User: The target is thioredoxin from Oopsacas minuta.

Target sequence: MPSSTFEISSMEELDLLLTSTNSPLVMYFYADWCTPCELMSPSIEEFTEDFDDMKFVKVNVELRKDIKSRYGIEIVPACVILNQGEELYTFYGARKDALQDVLSQIQLNYCYE

Starting minibinder: RRKILIPFDEYGNDSWVEIDVDGDTTIVRVRDKNGVERTYNLTGKVDAAELAKRLVKLNIDEAIKIVEDLA

Expert: All structures and binding outcomes here are computed predictions, not experimental measurements.

User: What do the binder mutations K3N, E10Q and A52F do?

Expert: K3, on the binder's first strand, rests against target Y89 and pairs backbones with T90. A52 grazes target Y92, and E10 has no stable contact. Together the mutations are predicted to impair binding, so the starting design remains the template. No reliable pose emerges, and the cause cannot be isolated.

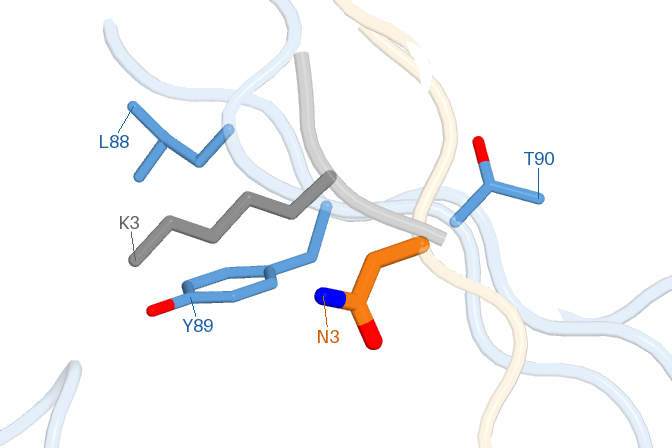
K3N, with the old side chain gray, the new one orange, and target L88, Y89 and T90 blue. These views use one predicted model apiece and draw its polar contacts as dashes; only those that persist from model to model count as bonds in the text.

User: What about V30A?

Expert: V30, on the third strand, makes no lasting target contact. Predicted binding is essentially unchanged, and the template stays. Alanine also stays out of the interface, which probably explains this.

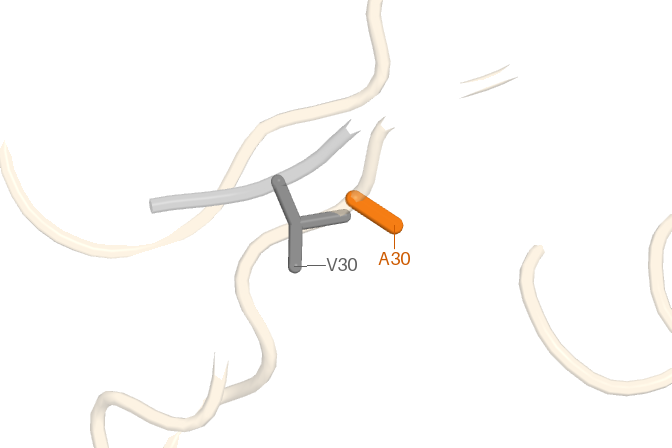
V30A, with no target residue near enough to draw.

User: And P7F, D9L and V56K together?

Expert: P7 and D9 touch target R95, D9 also through a backbone hydrogen bond, while V56 in the first helix meets target I75 and Y92. This round is expected to reduce affinity and is dropped. The pose is uncertain; losing an acid near R95 or putting charge against a hydrophobic patch could contribute.

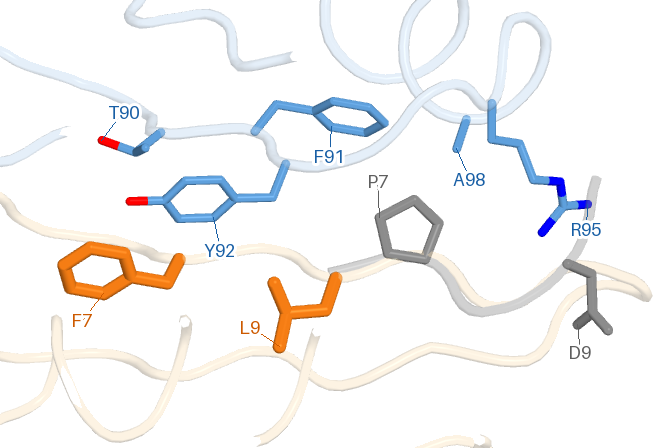
P7F and D9L overlaid on the earlier pose, near target F91, R95 and A98.

User: How does R2Y fare?

Expert: R2 forms a salt bridge with target E87 and a hydrogen bond to T90. Tyrosine is predicted to impair binding, so arginine stays. The variant has no dependable placement, plausibly because a neutral ring cannot replace the charge pair.

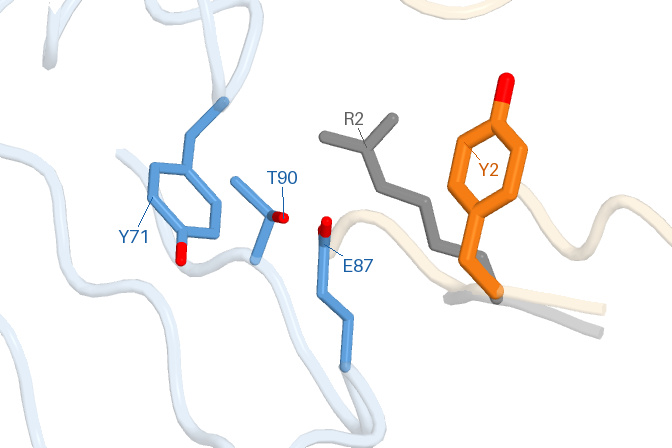
R2Y overlaid on the earlier pose, beside target Y71, E87 and T90.

User: What happens with R1H, R2N and I6W?

Expert: R2 pairs with target E87, while R1 and I6 only brush target E87 and Y92, respectively. Reduced affinity is expected, and the set is discarded. No clear pose forms. Losing the salt bridge may matter, though the other mutations could too.

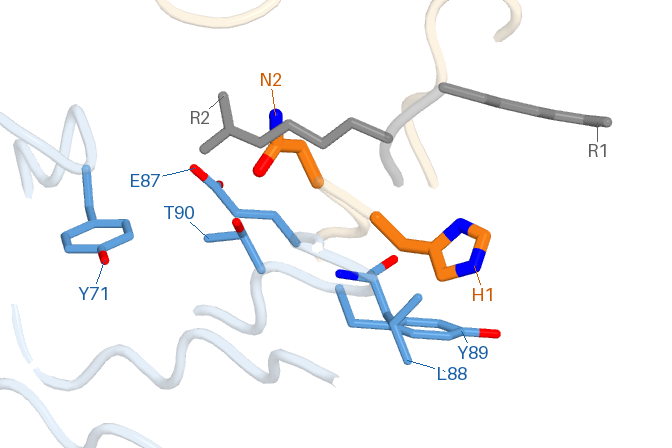
R2N and R1H overlaid on the earlier pose, near target E87 and T90.

User: What about K3P?

Expert: K3 lies against target Y89 and hydrogen-bonds to the T90 backbone. The mutation is predicted to impair binding and is not kept. The complex is uncertain, but proline lacks an amide hydrogen and likely disrupts strand pairing.

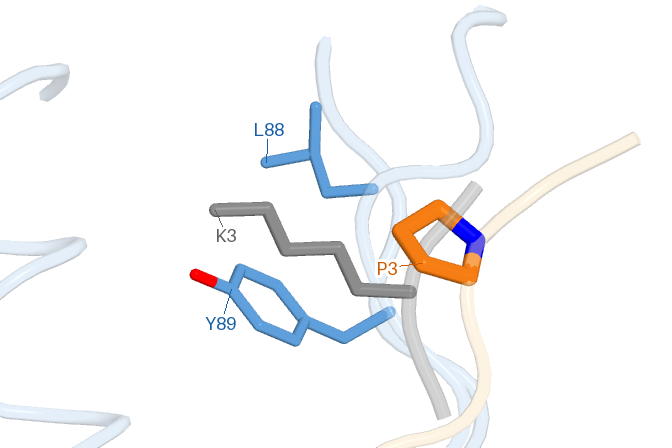
K3P beside target L88 and Y89.

User: And L5M, T26I and A49D?

Expert: L5 touches target F91 and pairs backbones with T90 and Y92; T26 and A49 lack stable contacts. The trio is expected to enhance affinity and becomes the template. M5 keeps leucine's contacts, binder R2 settles against target E87, and binder E10 replaces D9 in packing against target R95. These shifts do not reveal which mutation helps.

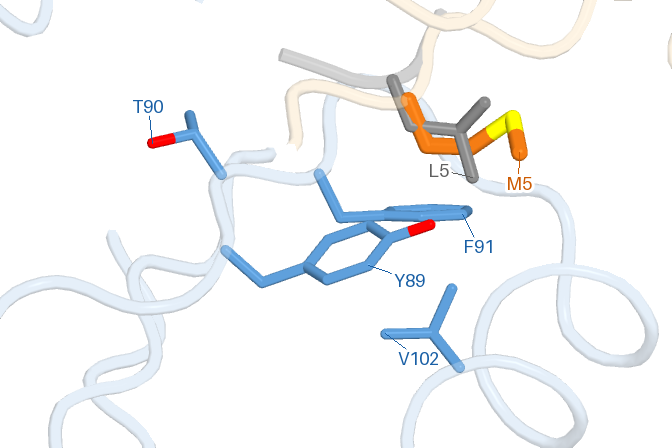
L5M near target Y89, T90, F91 and V102.

User: What does M5K do from there?

Expert: M5 contacts target F91 and the T90 and Y92 backbones. Expected affinity is about level, so methionine remains. Lysine keeps those contacts and adds target Y89 and V102, while loop contacts with target R95 rearrange. Its long hydrocarbon stem may stand in for methionine.

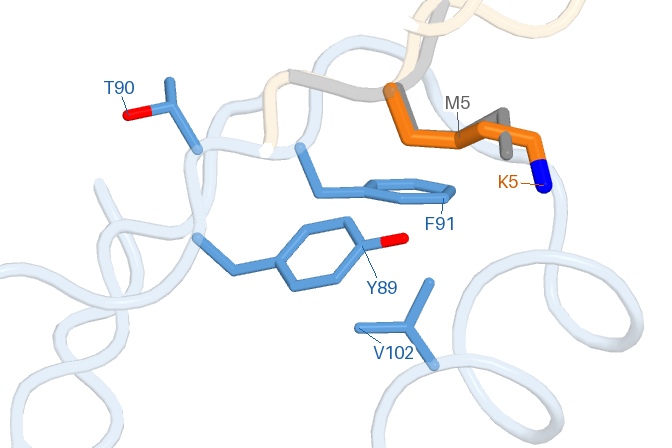
M5K with target Y89, T90, F91 and V102.

User: How about M5Q, F8Y and E10D?

Expert: M5 sits against target F91. In the following loop, F8 makes a backbone hydrogen bond to target R95, which E10 also touches. Predictions show impaired binding, leaving the template as it is. Without a trustworthy pose, strand and loop effects cannot be separated.

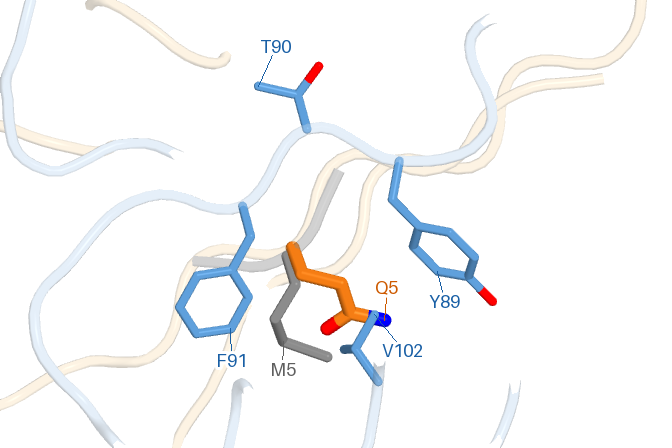
M5Q near target Y89, T90 and F91.

User: What comes of D14S, K53W and K57V?

Expert: K53 forms a salt bridge with target E74, while D14 skims target R95 and K57 skims target I75. Little change in binding is predicted, and the template stands. W53 lies against target E74 and I75 and hydrogen-bonds to Y92 and the G72 backbone; S14 and V57 hold no contacts. The gains may offset the lost charge pair.

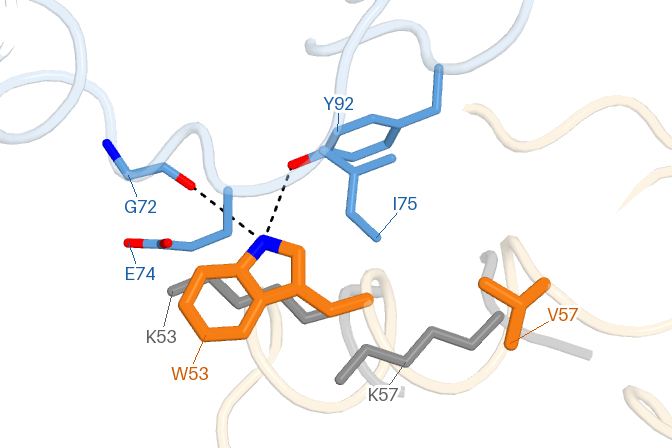
K53W and K57V with target G72, E74, I75 and Y92.

User: And E18V?

Expert: E18, on the second strand, hardly reaches target Y89. Affinity is expected to stay similar, and the mutation is left out. Valine makes no stable contact and some contacts elsewhere shift, suggesting that E18 contributes little.

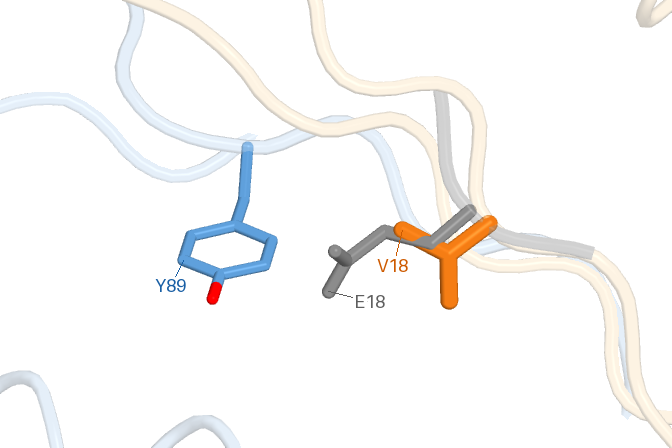
E18V near target Y89.

User: What about P7F alone?

Expert: P7, on the first strand, touches target F91, R95 and A98. Phenylalanine is predicted to improve binding greatly and joins the template. It keeps those neighbors and adds a backbone hydrogen bond with target Y92. Binder I6 now rests on Y92 too, and binder K57 pairs with target E74. Replacing proline frees an amide hydrogen, probably extending the strand pairing, while the ring may fill the site better. Its earlier companions, D9L and V56K, may have masked this benefit, though the template also differed.

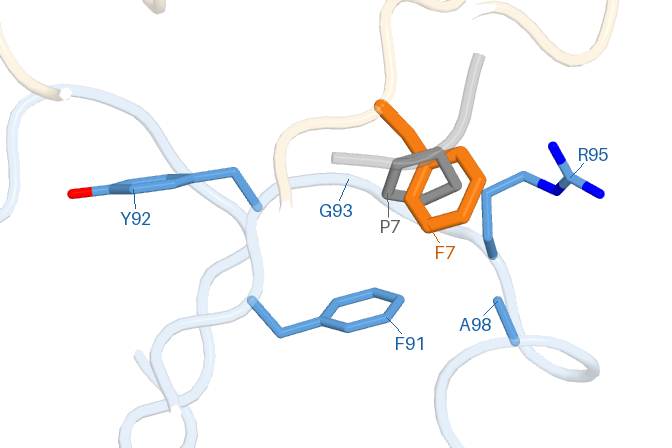
P7F among target F91, Y92, G93, R95 and A98.

User: How do R2H, I4P and F7L fare?

Expert: R2 engages target E87, L88 and T90, I4 covers target T90 and Y92, and F7 meets target F91, R95 and A98. This round is expected to reduce affinity sharply and is dropped. No convincing pose remains. A mid-strand proline, a lost charge and a lost ring are all plausible causes.

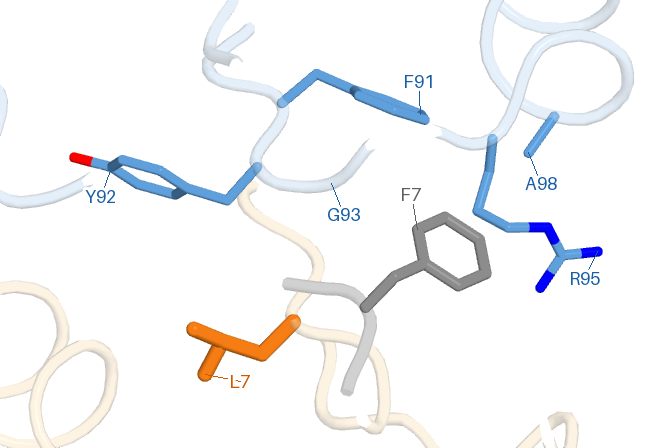
F7L overlaid on the earlier pose, near target F91, R95 and A98.

User: And M5F, F7R and V56E?

Expert: M5 touches target Y89 and F91, F7 sits by target F91 and R95, and V56 meets target E74, I75 and Y92. Severely impaired binding is predicted, so none is kept. The placement is unreliable, but like charges may repel: arginine near R95, and glutamate near E74.

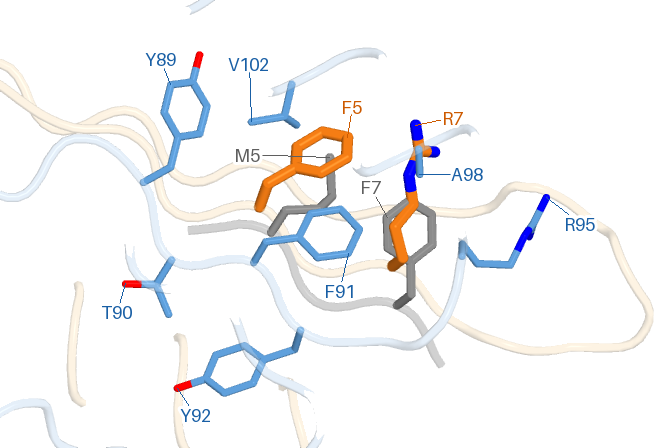
F7R and M5F with target Y89, F91 and R95.

User: What does D9E do?

Expert: D9, in the loop, only grazes target A94 and R95. Glutamate is expected to reduce affinity greatly, and aspartate stays. The pose becomes uncertain, which such light contacts do not explain; the loop's shape might depend on the shorter side chain.

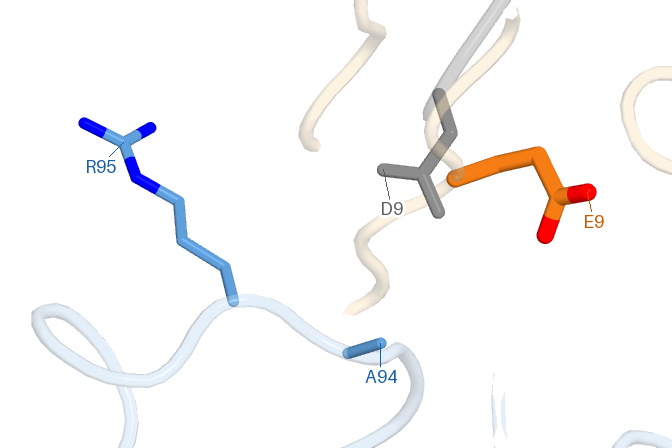
D9E beside target A94 and R95.

User: What about R2H, I6F and K53Q?

Expert: R2 bonds with target E87 and T90, I6 touches target Y92, and K53 touches target E74. The combination is predicted to impair binding strongly and is set aside. H2 retains only target L88, F6 stays on Y92, and Q53 just brushes target G72 and E74. Binder V56 also loses Y92, and K57 its salt bridge. Losses along both strand and helix probably add up.

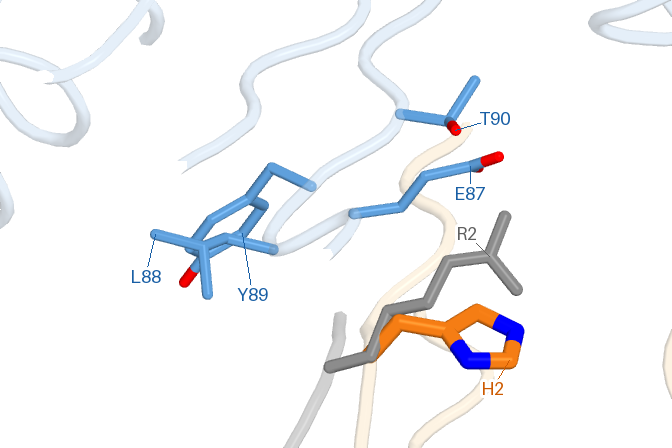
R2H near target E87, L88, Y89 and T90.

User: And R2K?

Expert: R2 contacts target E87, L88 and T90. Predicted binding holds about steady, so the template keeps arginine. Lysine preserves only the E87 salt bridge, suggesting that positive charge is what matters most here.

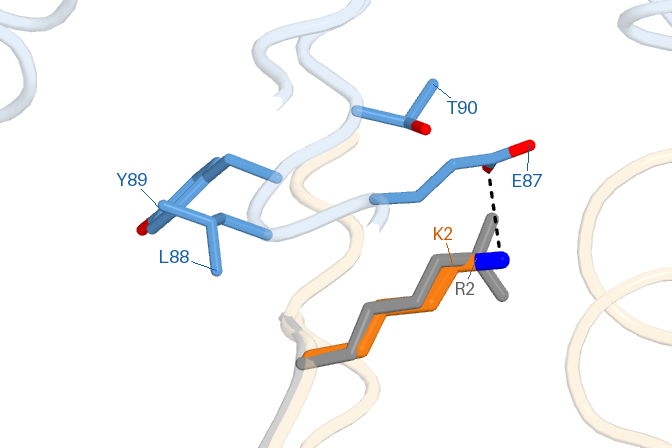
R2K with target E87, L88, Y89 and T90.

User: What happens with K3I, M5K and K65R?

Expert: K3 touches target Y89 and pairs backbones with L88 and T90. M5 contacts target Y89 and F91, while K65, in the second helix, has no stable contact. The set is expected to enhance affinity and becomes the template. I3 and K5 keep the backbone bonds and Y89, K5 loses F91, and R65 stays off the interface. Isoleucine suits strands and aromatic neighbors, and M5K alone was neutral earlier, but no mutation can be credited individually.

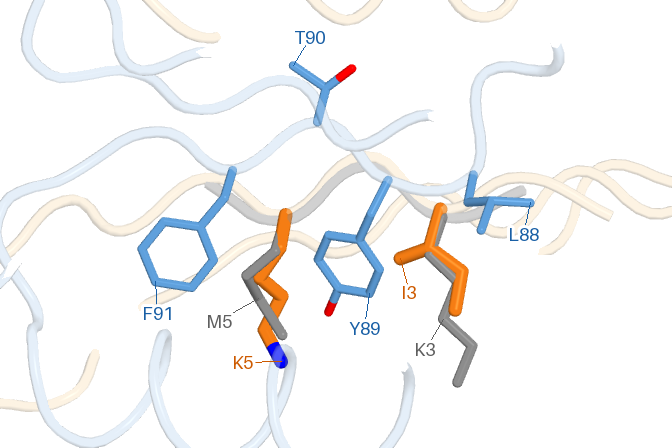
M5K and K3I beside target L88, Y89, T90 and F91.

User: Which design is best overall?

Expert: The one carrying K3I, L5K, P7F, T26I, A49D and K65R, which is predicted to bind far better than the start, with a confidently modelled interface.

Final sequence: RRIIKIFFDEYGNDSWVEIDVDGDTIIVRVRDKNGVERTYNLTGKVDADELAKRLVKLNIDEAIRIVEDLA

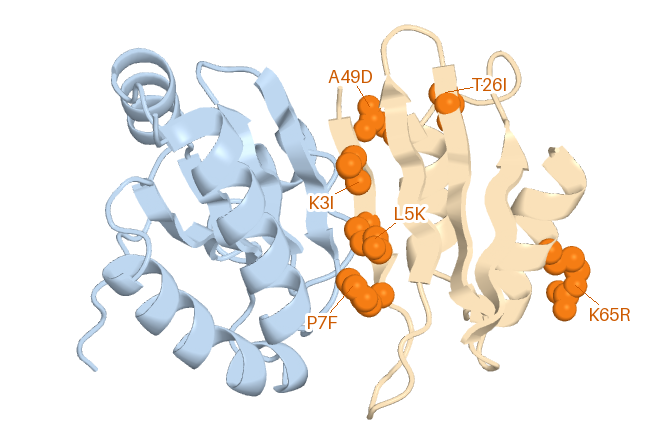
The final complex, with the target pale blue, the binder pale orange and side chains that differ from the start as orange spheres.

User: What does this target want from a binder?

Expert: The predictions favor a binder strand paired with target L88 to Y92. Along it, they favor arginine or lysine at position 2 for target E87, and phenylalanine at 7 against target F91, R95 and A98. Isoleucines fit at 3, 4 and 6, against target Y89, T90 and Y92, while position 5 accepts leucine, methionine or lysine. In the best model, binder D9 and D14 form salt bridges with target R95, and binder K53 and V56 cover the patch around target E74 and I75.

The predictions argue against proline in the pairing strand, losing the positive charge at 2, and lengthening D9 to glutamate. Charge at 56 also looks unfavorable, although that evidence comes only from combined mutations.